# Shaping a nanobody against TusA

The target is the sulfurtransferase TusA.

Target sequence: MSVTPNQTLDARNMSCPMPVLKTKKAMKGMEIGHVLEIIATDPGSMKDMASFCRTTGQELISSEEKSDKTYRFLIKKNK

Starting nanobody, numbered sequentially along the chain: QVQLVESGGGLVQPGRSLRLSCAASGYSDDIFFVAWYRQAPGKQRELVASIHIFYPDKYADSVKGRFTISRDNGKNTVYLQMNSLKPEDTAVYYCNVDLDDYWGQGTQVTVSS

Predicted complex (target, then binder):
């Protein structure tokens, strides 16, 4: 199943906690029901995005490590 | 929008202490990250200390064991306790929350023998 993001955040070459903080800022301006795509390179982002979604009530649709060692997240704004 | 006001700087002799304060107005309960940065003349702004709700507090190697960051419960105030100050600590100190683009004026710390 393919989910088309409404907005993409490029967080490559950022060390934790920057990707999750940028994600928080980007989602503040998004409409409820929209999907943010985040692309990161720091492996700590997988823990951070899961914690972000758990803490804020947003939905982590997918969390994937790619073969090129990038990480792709789809987060739906629920609140 | 969060606004930040730093205070507590001054001119002190080496080996003395200062406590910096940062008052955040426009407060939000969802602040994830608070930090102190500093910038000396001719140098880039550098991270000094941070609190992140998901990670242990962090300190620059040059200040470990001498500086302590803290946050006051019930107030949106962030502190930096700076002990055993050295001339190398001379800089303008800034606080920042959630890596926002907004920066205050900072507070000058000068350590001079």
């Amino acid at each position: 199943m393919s989910v088309t993001p409404n907005q993409t955040l490029d967080a490559r070459n950022m060390s934790c906690p920057m990707p999750v903080l940028k994600t928080k800022k980007a989602m503040k301006g998004m409409e409820i029901g929209h999907v943010l795509e985040i692309i990161a390179t720091d492996p700590g982002s997988m823990k951070d995005m899961a914690s972000f979604c758990r803490t804020t009530g947003q939905e982590l649709i997918s969390s994937e490590e790619k073969s090129d060692k990038t990480y792709r997240f789809l987060i739906k704004k629920n609140k | 929008q969060v606004q930040l006001v730093e205070s507590g700087g001054g001119l002190v002799q080496p080996g003395r202490s200062l406590r910096l304060s940062c008052a955040a107005s426009g407060y939000s309960d969802d602040i994830f990250f608070v930090a102190w940065y500093r910038q000396a003349p001719g140098k880039q702004r550098e991270l000094v200390a941070s609190i992140h709700i998901f990670y242990p507090d962090k300190y620059a190697d040059s200040v470990k064991g001498r500086f302590t960051i803290s946050r006051d419960n019930g107030k949106n105030t962030v502190y930096l306790q700076m002990n055993s100050l050295k001339p190398e600590d001379t800089a303008v100190y800034y606080c920042n929350v959630d890596l926002d683009d907004y920066w205050g004026q900072g507070t000058q710390v000068t350590v001079s023998s």

Every structure and binding effect here is a computed estimate that only experiment could confirm.

## The binder's CDR1 and CDR2 loops

What happens with tryptophan in place of the binder's Phe32, in CDR1, and alanine in place of its Tyr55, in CDR2? Neither old residue has known partners, because the model cannot reliably place the starting nanobody on TusA. The pair is predicted to be neutral. The mutant's placement is just as uncertain, and the starting sequence stays.

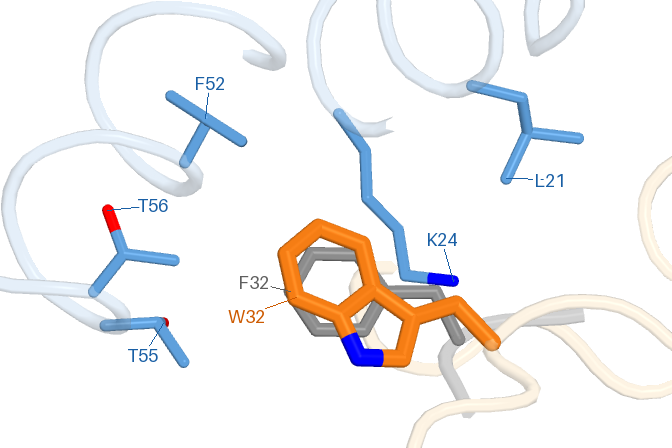
Tryptophan in place of binder Phe32 near target Leu21, Lys24, Phe52, Thr55 and Thr56, with the old side chain gray, the new one orange and target residues blue. Dashes in these pictures mark polar contacts in a single prediction; only those that persist from model to model count as bonds in the text.

What about arginine in place of Tyr55, with no other change? This mutant is more likely to bind, by the model, and becomes the best design so far. Arg55 rests against target Cys16 and Gly44, hydrogen-bonds to the Gly44 backbone and forms a salt bridge with target Asp48. A long, positive side chain meeting an acid plausibly helps settle a nanobody that had no clear position.

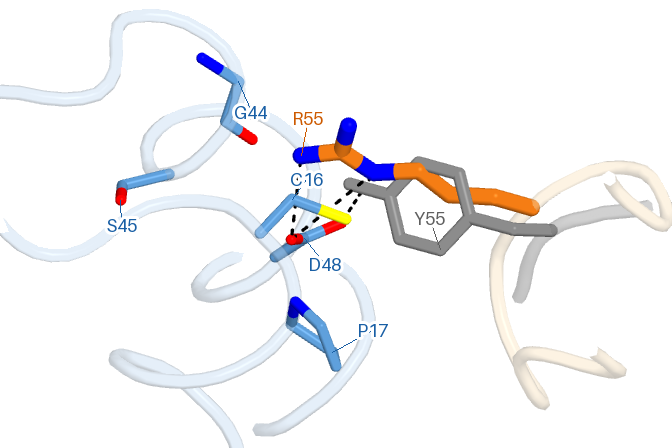
Arginine in place of binder Tyr55, with target Cys16, Gly44 and Asp48.

The binder's Ser28, in CDR1, hydrogen-bonds to target Lys28, so how does aspartate fare in its place? The change is predicted to be neutral and is not kept. Asp28 makes a salt bridge with that lysine, while binder Phe54 loses contact with target Val20. Trading one polar link for another may gain little where water competes for both.

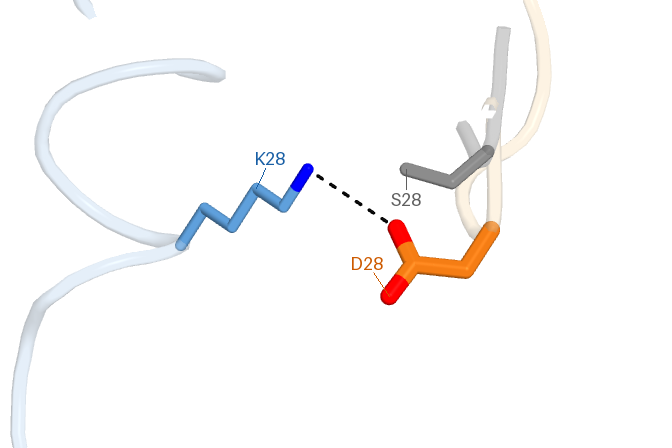
Aspartate in place of binder Ser28, with target Lys28.

What does phenylalanine do in place of the binder's His52, a CDR2 residue lying against target Pro17? By the model, this mutant is far more likely to bind, and it is carried forward. The new ring covers target Cys16, Pro17 and Val20, and binder Phe32 now reaches target Thr56. This patch is largely nonpolar, so it probably suits a hydrocarbon ring better than histidine, whose nitrogens need polar partners.

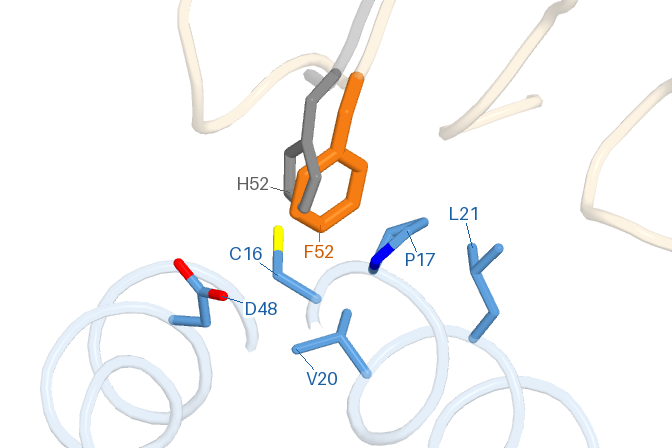
Phenylalanine in place of binder His52, with target Cys16, Pro17 and Val20.

Now what if glycine stands in place of Arg55, which touches target Cys16, Gly44 and Asp48? The predicted effect is neutral, and arginine stays. Gly55 makes no lasting contact, but binder Phe52 picks up target Asp48, and binder Asp29 gives up target Lys28 for a salt bridge with Lys24. Arginine may matter less once the neighbouring phenylalanine holds the loop in place.

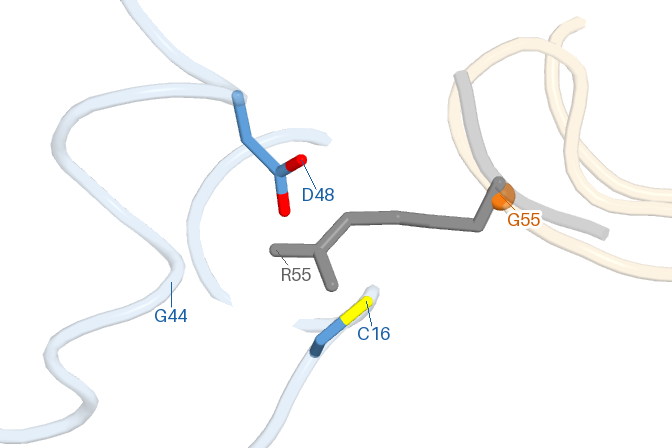
Glycine in place of binder Arg55, with target Cys16, Gly44 and Asp48.

## The target's surface from Cys16 to Lys28

How does the binder respond to aspartate in place of Phe32 together with methionine in place of Leu99, in CDR3? Phe32 lies against target Lys24, Phe52 and Thr56, and Leu99 against target Pro17, Met18 and Leu21. The pair is predicted to be deleterious and is dropped. Met99 keeps all of leucine's partners, whereas Asp32 keeps only Lys24, now with a salt bridge. The lost aromatic packing is the likelier cause, though this mutant cannot separate the two changes.

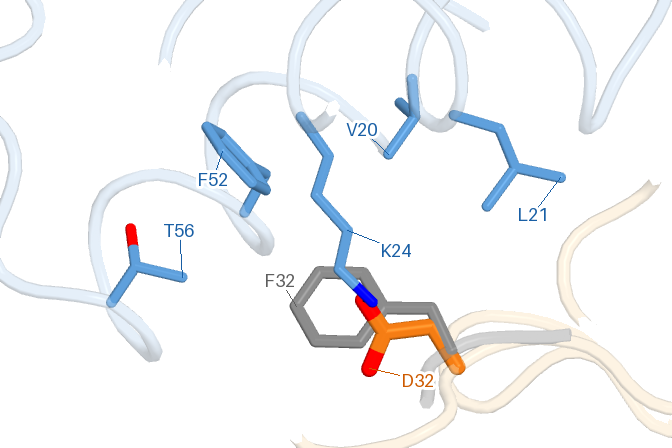
Aspartate in place of binder Phe32, with target Lys24, Phe52 and Thr56.

What of tryptophan in place of binder Asp30 and valine in place of binder Asp98? Both acids engage target Lys24, Asp30 by a backbone hydrogen bond and Asp98 by a salt bridge. The model finds this mutant much less likely to bind, so it is set aside. Trp30 only grazes Lys24, Val98 lies against target Met18 and Leu21, and binder Leu99 loses target Pro17. Removing two partners of one lysine probably costs more than the new nonpolar contacts return.

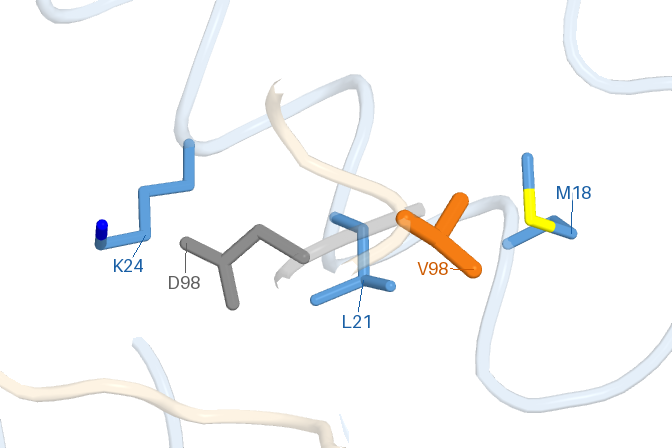
Valine in place of binder Asp98, with target Met18, Leu21 and Lys24.

What follows from asparagine in place of the binder's Phe52, which covers target Cys16, Pro17 and Val20? The change is predicted to be deleterious, and phenylalanine remains. Asn52 only brushes Cys16 and Pro17, while binder Phe32 shifts from target Thr56 to Leu21. A small polar amide seems a poor cover for this patch.

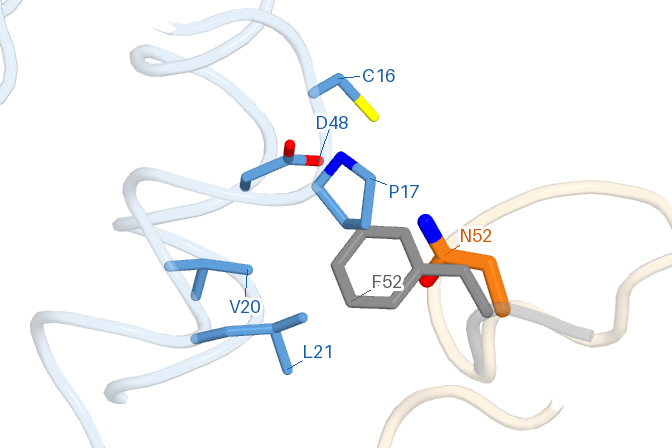
Asparagine in place of binder Phe52, with target Cys16, Pro17 and Val20.

What if aspartate in place of Ser28 returns, this time with glutamate in place of Asp100, in CDR3? These binder residues make only glancing contact with target Lys28 and Lys25, respectively. Together the changes are predicted to be beneficial, giving a new best design so far. Asp28 forms a salt bridge with Lys28 and Glu100 with Lys25, while binder Tyr27 gains a hydrogen bond and Asp29 a salt bridge to target Lys24. Glutamate's extra carbon may supply the reach that aspartate lacked. Asp28 was neutral in an earlier design, but Glu100 is never tested alone, so the credit belongs to the pair.

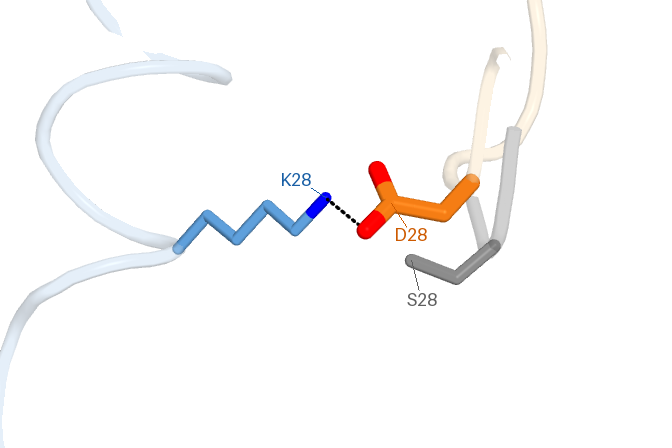
Aspartate in place of binder Ser28, shown with target Lys28.

## CDR1 against the target's helices

How does proline fare in place of binder Phe32, whose ring meets target Lys24, Phe52 and Thr56? It is predicted to be strongly deleterious and is not kept. Pro32 touches only target Leu21 and Lys24. Binder Tyr27 loses its hydrogen bond to Lys24, and binder Phe54 leaves target Val20. Proline probably falls short of the ring's other partners, and its rigid backbone may also distort the loop.

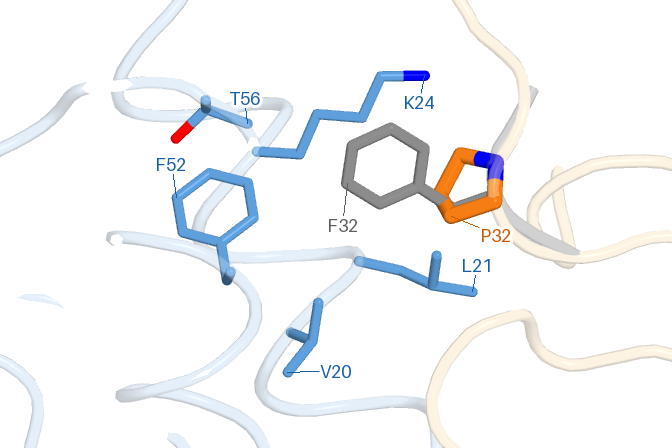
Proline in place of binder Phe32, with target Leu21, Lys24, Phe52 and Thr56.

And if that proline comes with lysine in place of binder Asp98, which touches target Leu21 and pairs with Lys24? Again the mutant is far less likely to bind, by the model, and is discarded. It has no reliable placement on the target. A lysine facing Lys24 could be repelled, but proline alone already carries a large predicted cost, so the lysine's share is unclear.

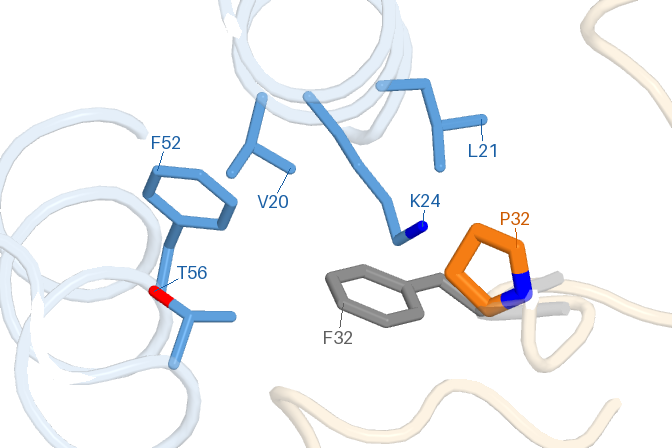
Proline in place of binder Phe32, with target Val20, Leu21, Lys24, Phe52 and Thr56.

What about leucine in place of Phe32, with alanine in place of Leu99, the binder residue against target Pro17, Met18 and Leu21? The combination is predicted to be neutral and is not adopted. Leu32 contacts target Leu21, Lys24 and Phe52, while Ala99 retains only Met18. Binder Tyr27 and Asp29 lose their links to Lys24, and Phe54 loses target Val20. Leucine may be large enough to do much of the ring's job, though the contacts do not explain why so many losses cost so little.

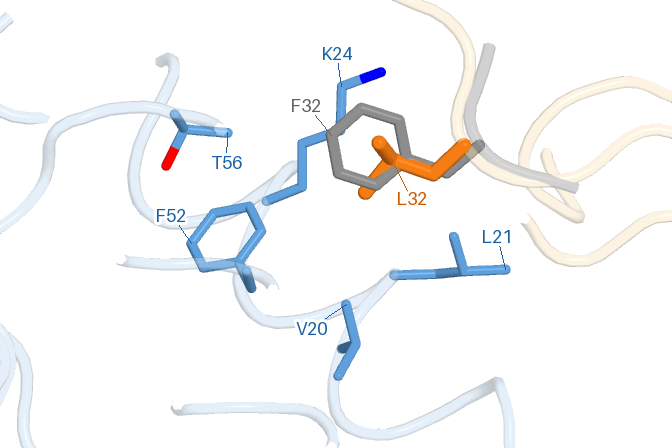
Leucine in place of binder Phe32, with target Leu21, Lys24 and Phe52.

Binder Asp29 forms a salt bridge with target Lys24, so what does glycine do in its place? By the model, the mutant is about as likely to bind, and aspartate stays. Gly29 has no stable contact, while binder Asp28 adds packing against target Lys28. Lys24 has other binder partners, which may make this one dispensable.

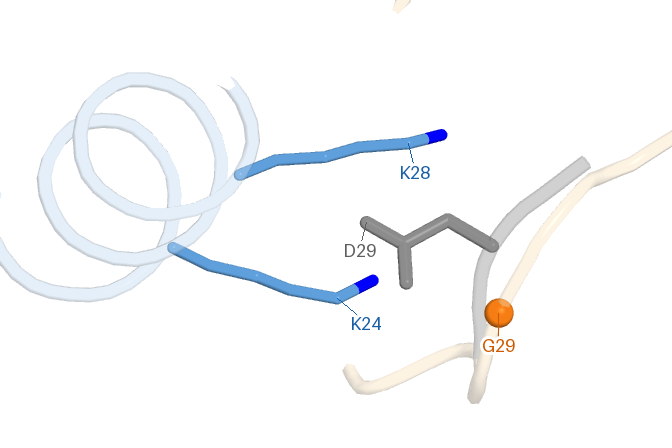
Glycine in place of binder Asp29, with target Lys24 and Lys28.

How does valine do in place of binder Phe32, against target Lys24, Phe52 and Thr56? The prediction is deleterious, so the ring is retained. Val32 only skims target Leu21 and Lys24, and binder Arg55 loses its hydrogen bond to target Gly44. Being nonpolar appears insufficient here: like aspartate and proline, valine misses the target's Phe52, which leucine reaches.

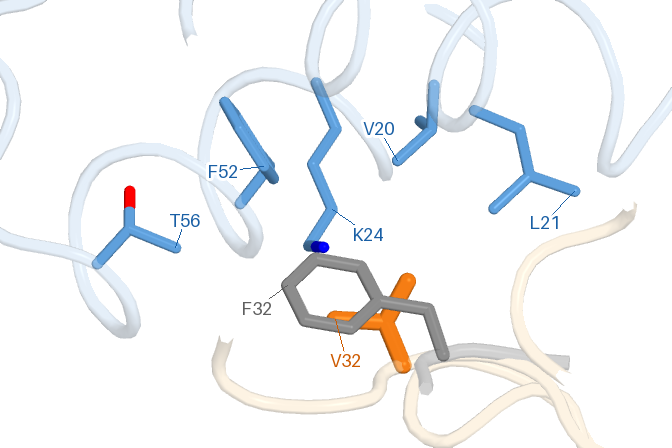
Valine in place of binder Phe32, with target Leu21, Lys24 and Phe52.

What comes of glutamate in place of the binder's Asp28, the salt-bridge partner of target Lys28? The model treats the change as neutral, and Asp28 remains. Glu28 holds no steady contact, and binder Asp29 loses its bridge to target Lys24. As the earlier single changes at 28 and 29 suggest, these ion pairs probably contribute little.

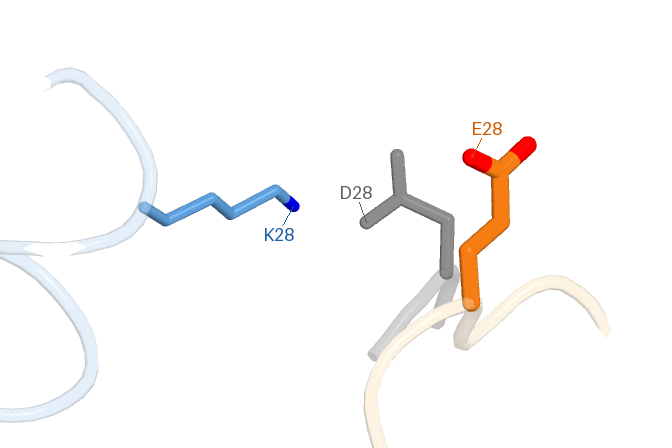
Glutamate in place of binder Asp28, with target Lys28.

## The binder's CDR2 and CDR3 loops

What happens with isoleucine in place of the binder's Phe52, over target Cys16, Pro17 and Val20? This mutant is far less likely to bind, by the model, and is dropped. Ile52 touches only Pro17, binder Phe32 loses target Thr56, and binder Phe54 loses target Thr55. Taken with histidine and asparagine, this suggests that the site needs a side chain that is broad and flat as well as nonpolar.

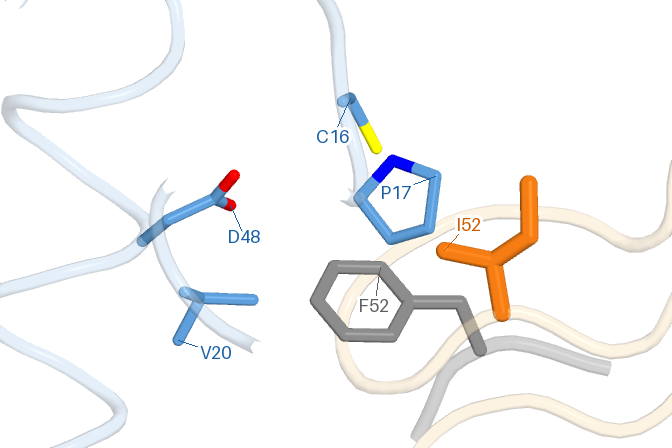
Isoleucine in place of binder Phe52, with target Cys16, Pro17 and Val20.

What about tryptophan in place of binder Asp98, which lies against target Leu21 and pairs with Lys24? The change is predicted to be deleterious, and the acid stays. Trp98 finds no steady partner. Binder Tyr27, Leu99 and Glu100 also lose their links to target Lys24, Pro17 and Lys25, respectively. A compact acid may help position CDR3, which would fit the poor predictions for the double mutants carrying valine or lysine here.

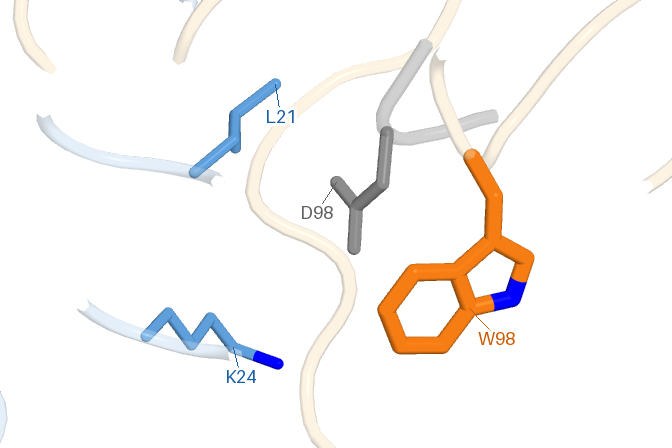
Tryptophan in place of binder Asp98, with target Leu21 and Lys24.

Next door, how does phenylalanine fare in place of binder Leu99, which meets target Pro17, Met18 and Leu21? Its predicted effect is neutral, so leucine is kept. Phe99 contacts Met18 and Leu21 but not Pro17, and binder Asp98 no longer touches Leu21. Given the neutral mutant containing alanine here, this position seems fairly indifferent to size.

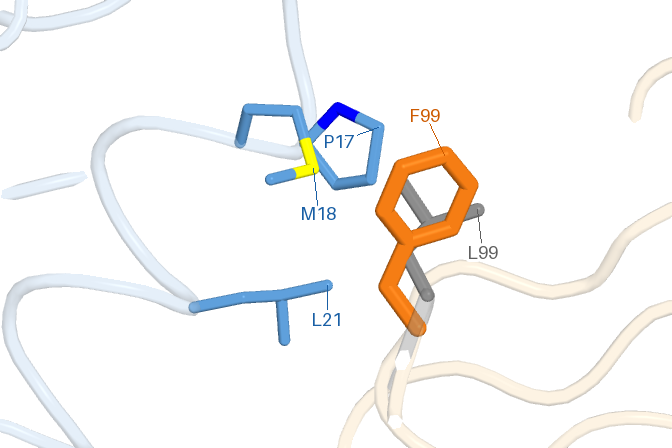
Phenylalanine in place of binder Leu99, with target Pro17, Met18 and Leu21.

What does proline do in place of binder Asp57, a CDR2 residue with no lasting target contact? The mutant is no more or less likely to bind, by the model, and is not carried forward. Pro57 also stays clear of the target. Binder Phe32 gains target Val20 as Phe54 loses it, and the hydrogen bonds from binder Tyr27 and Arg55 disappear. These shifts appear to matter little.

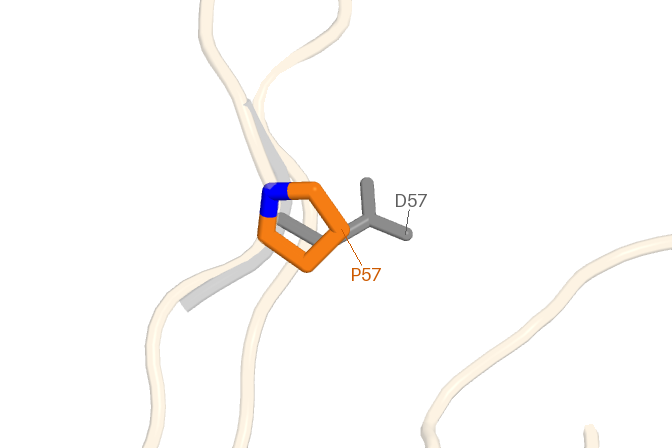
Proline in place of binder Asp57, with no target residue close enough to be drawn.

## The whole interface

The best design overall carries Asp28, Phe52, Arg55 and Glu100. By the model, it is far more likely to bind than the starting nanobody, and its interface is confidently placed.

Its sequence: QVQLVESGGGLVQPGRSLRLSCAASGYDDDIFFVAWYRQAPGKQRELVASIFIFRPDKYADSVKGRFTISRDNGKNTVYLQMNSLKPEDTAVYYCNVDLEDYWGQGTQVTVSS

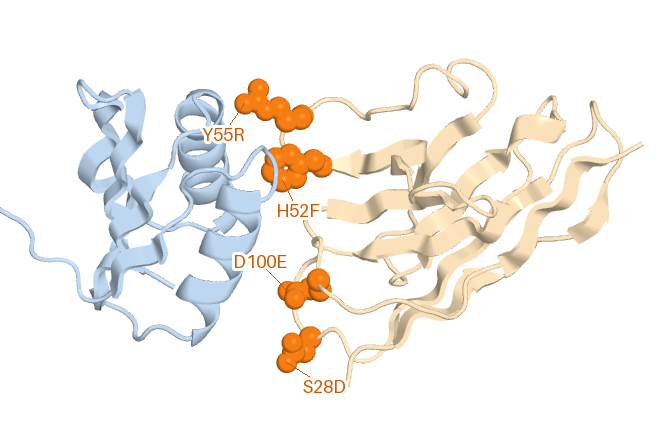
The final complex, with the target pale blue, the binder pale orange and the side chains that differ from the start as orange spheres.

So what does TusA want from a binder? The predictions favor a nonpolar centre with acids alongside. Most clearly, they favor phenylalanine at binder position 52, covering target Cys16, Pro17 and Val20, and a large nonpolar side chain at 32 that reaches the target's Phe52. Binder Phe33 adds packing on target Pro17 and Leu21, and Phe54 on target Val20, Ser51, Phe52 and Thr55, although neither is tested by a change.

Facing the target's lysines, the predictions favor aspartate at binder position 98 for Lys24, along with the Asp28 and Glu100 pair for Lys28 and Lys25. Arginine at 55 suits target Asp48, but seems dispensable once the binder has Phe52. Individually, binder positions 28, 29, 57 and 99 tolerate the changes tried.

The predictions argue against polar or branched aliphatic residues at binder position 52, against proline or short side chains at 32, and against giving up the acid at 98.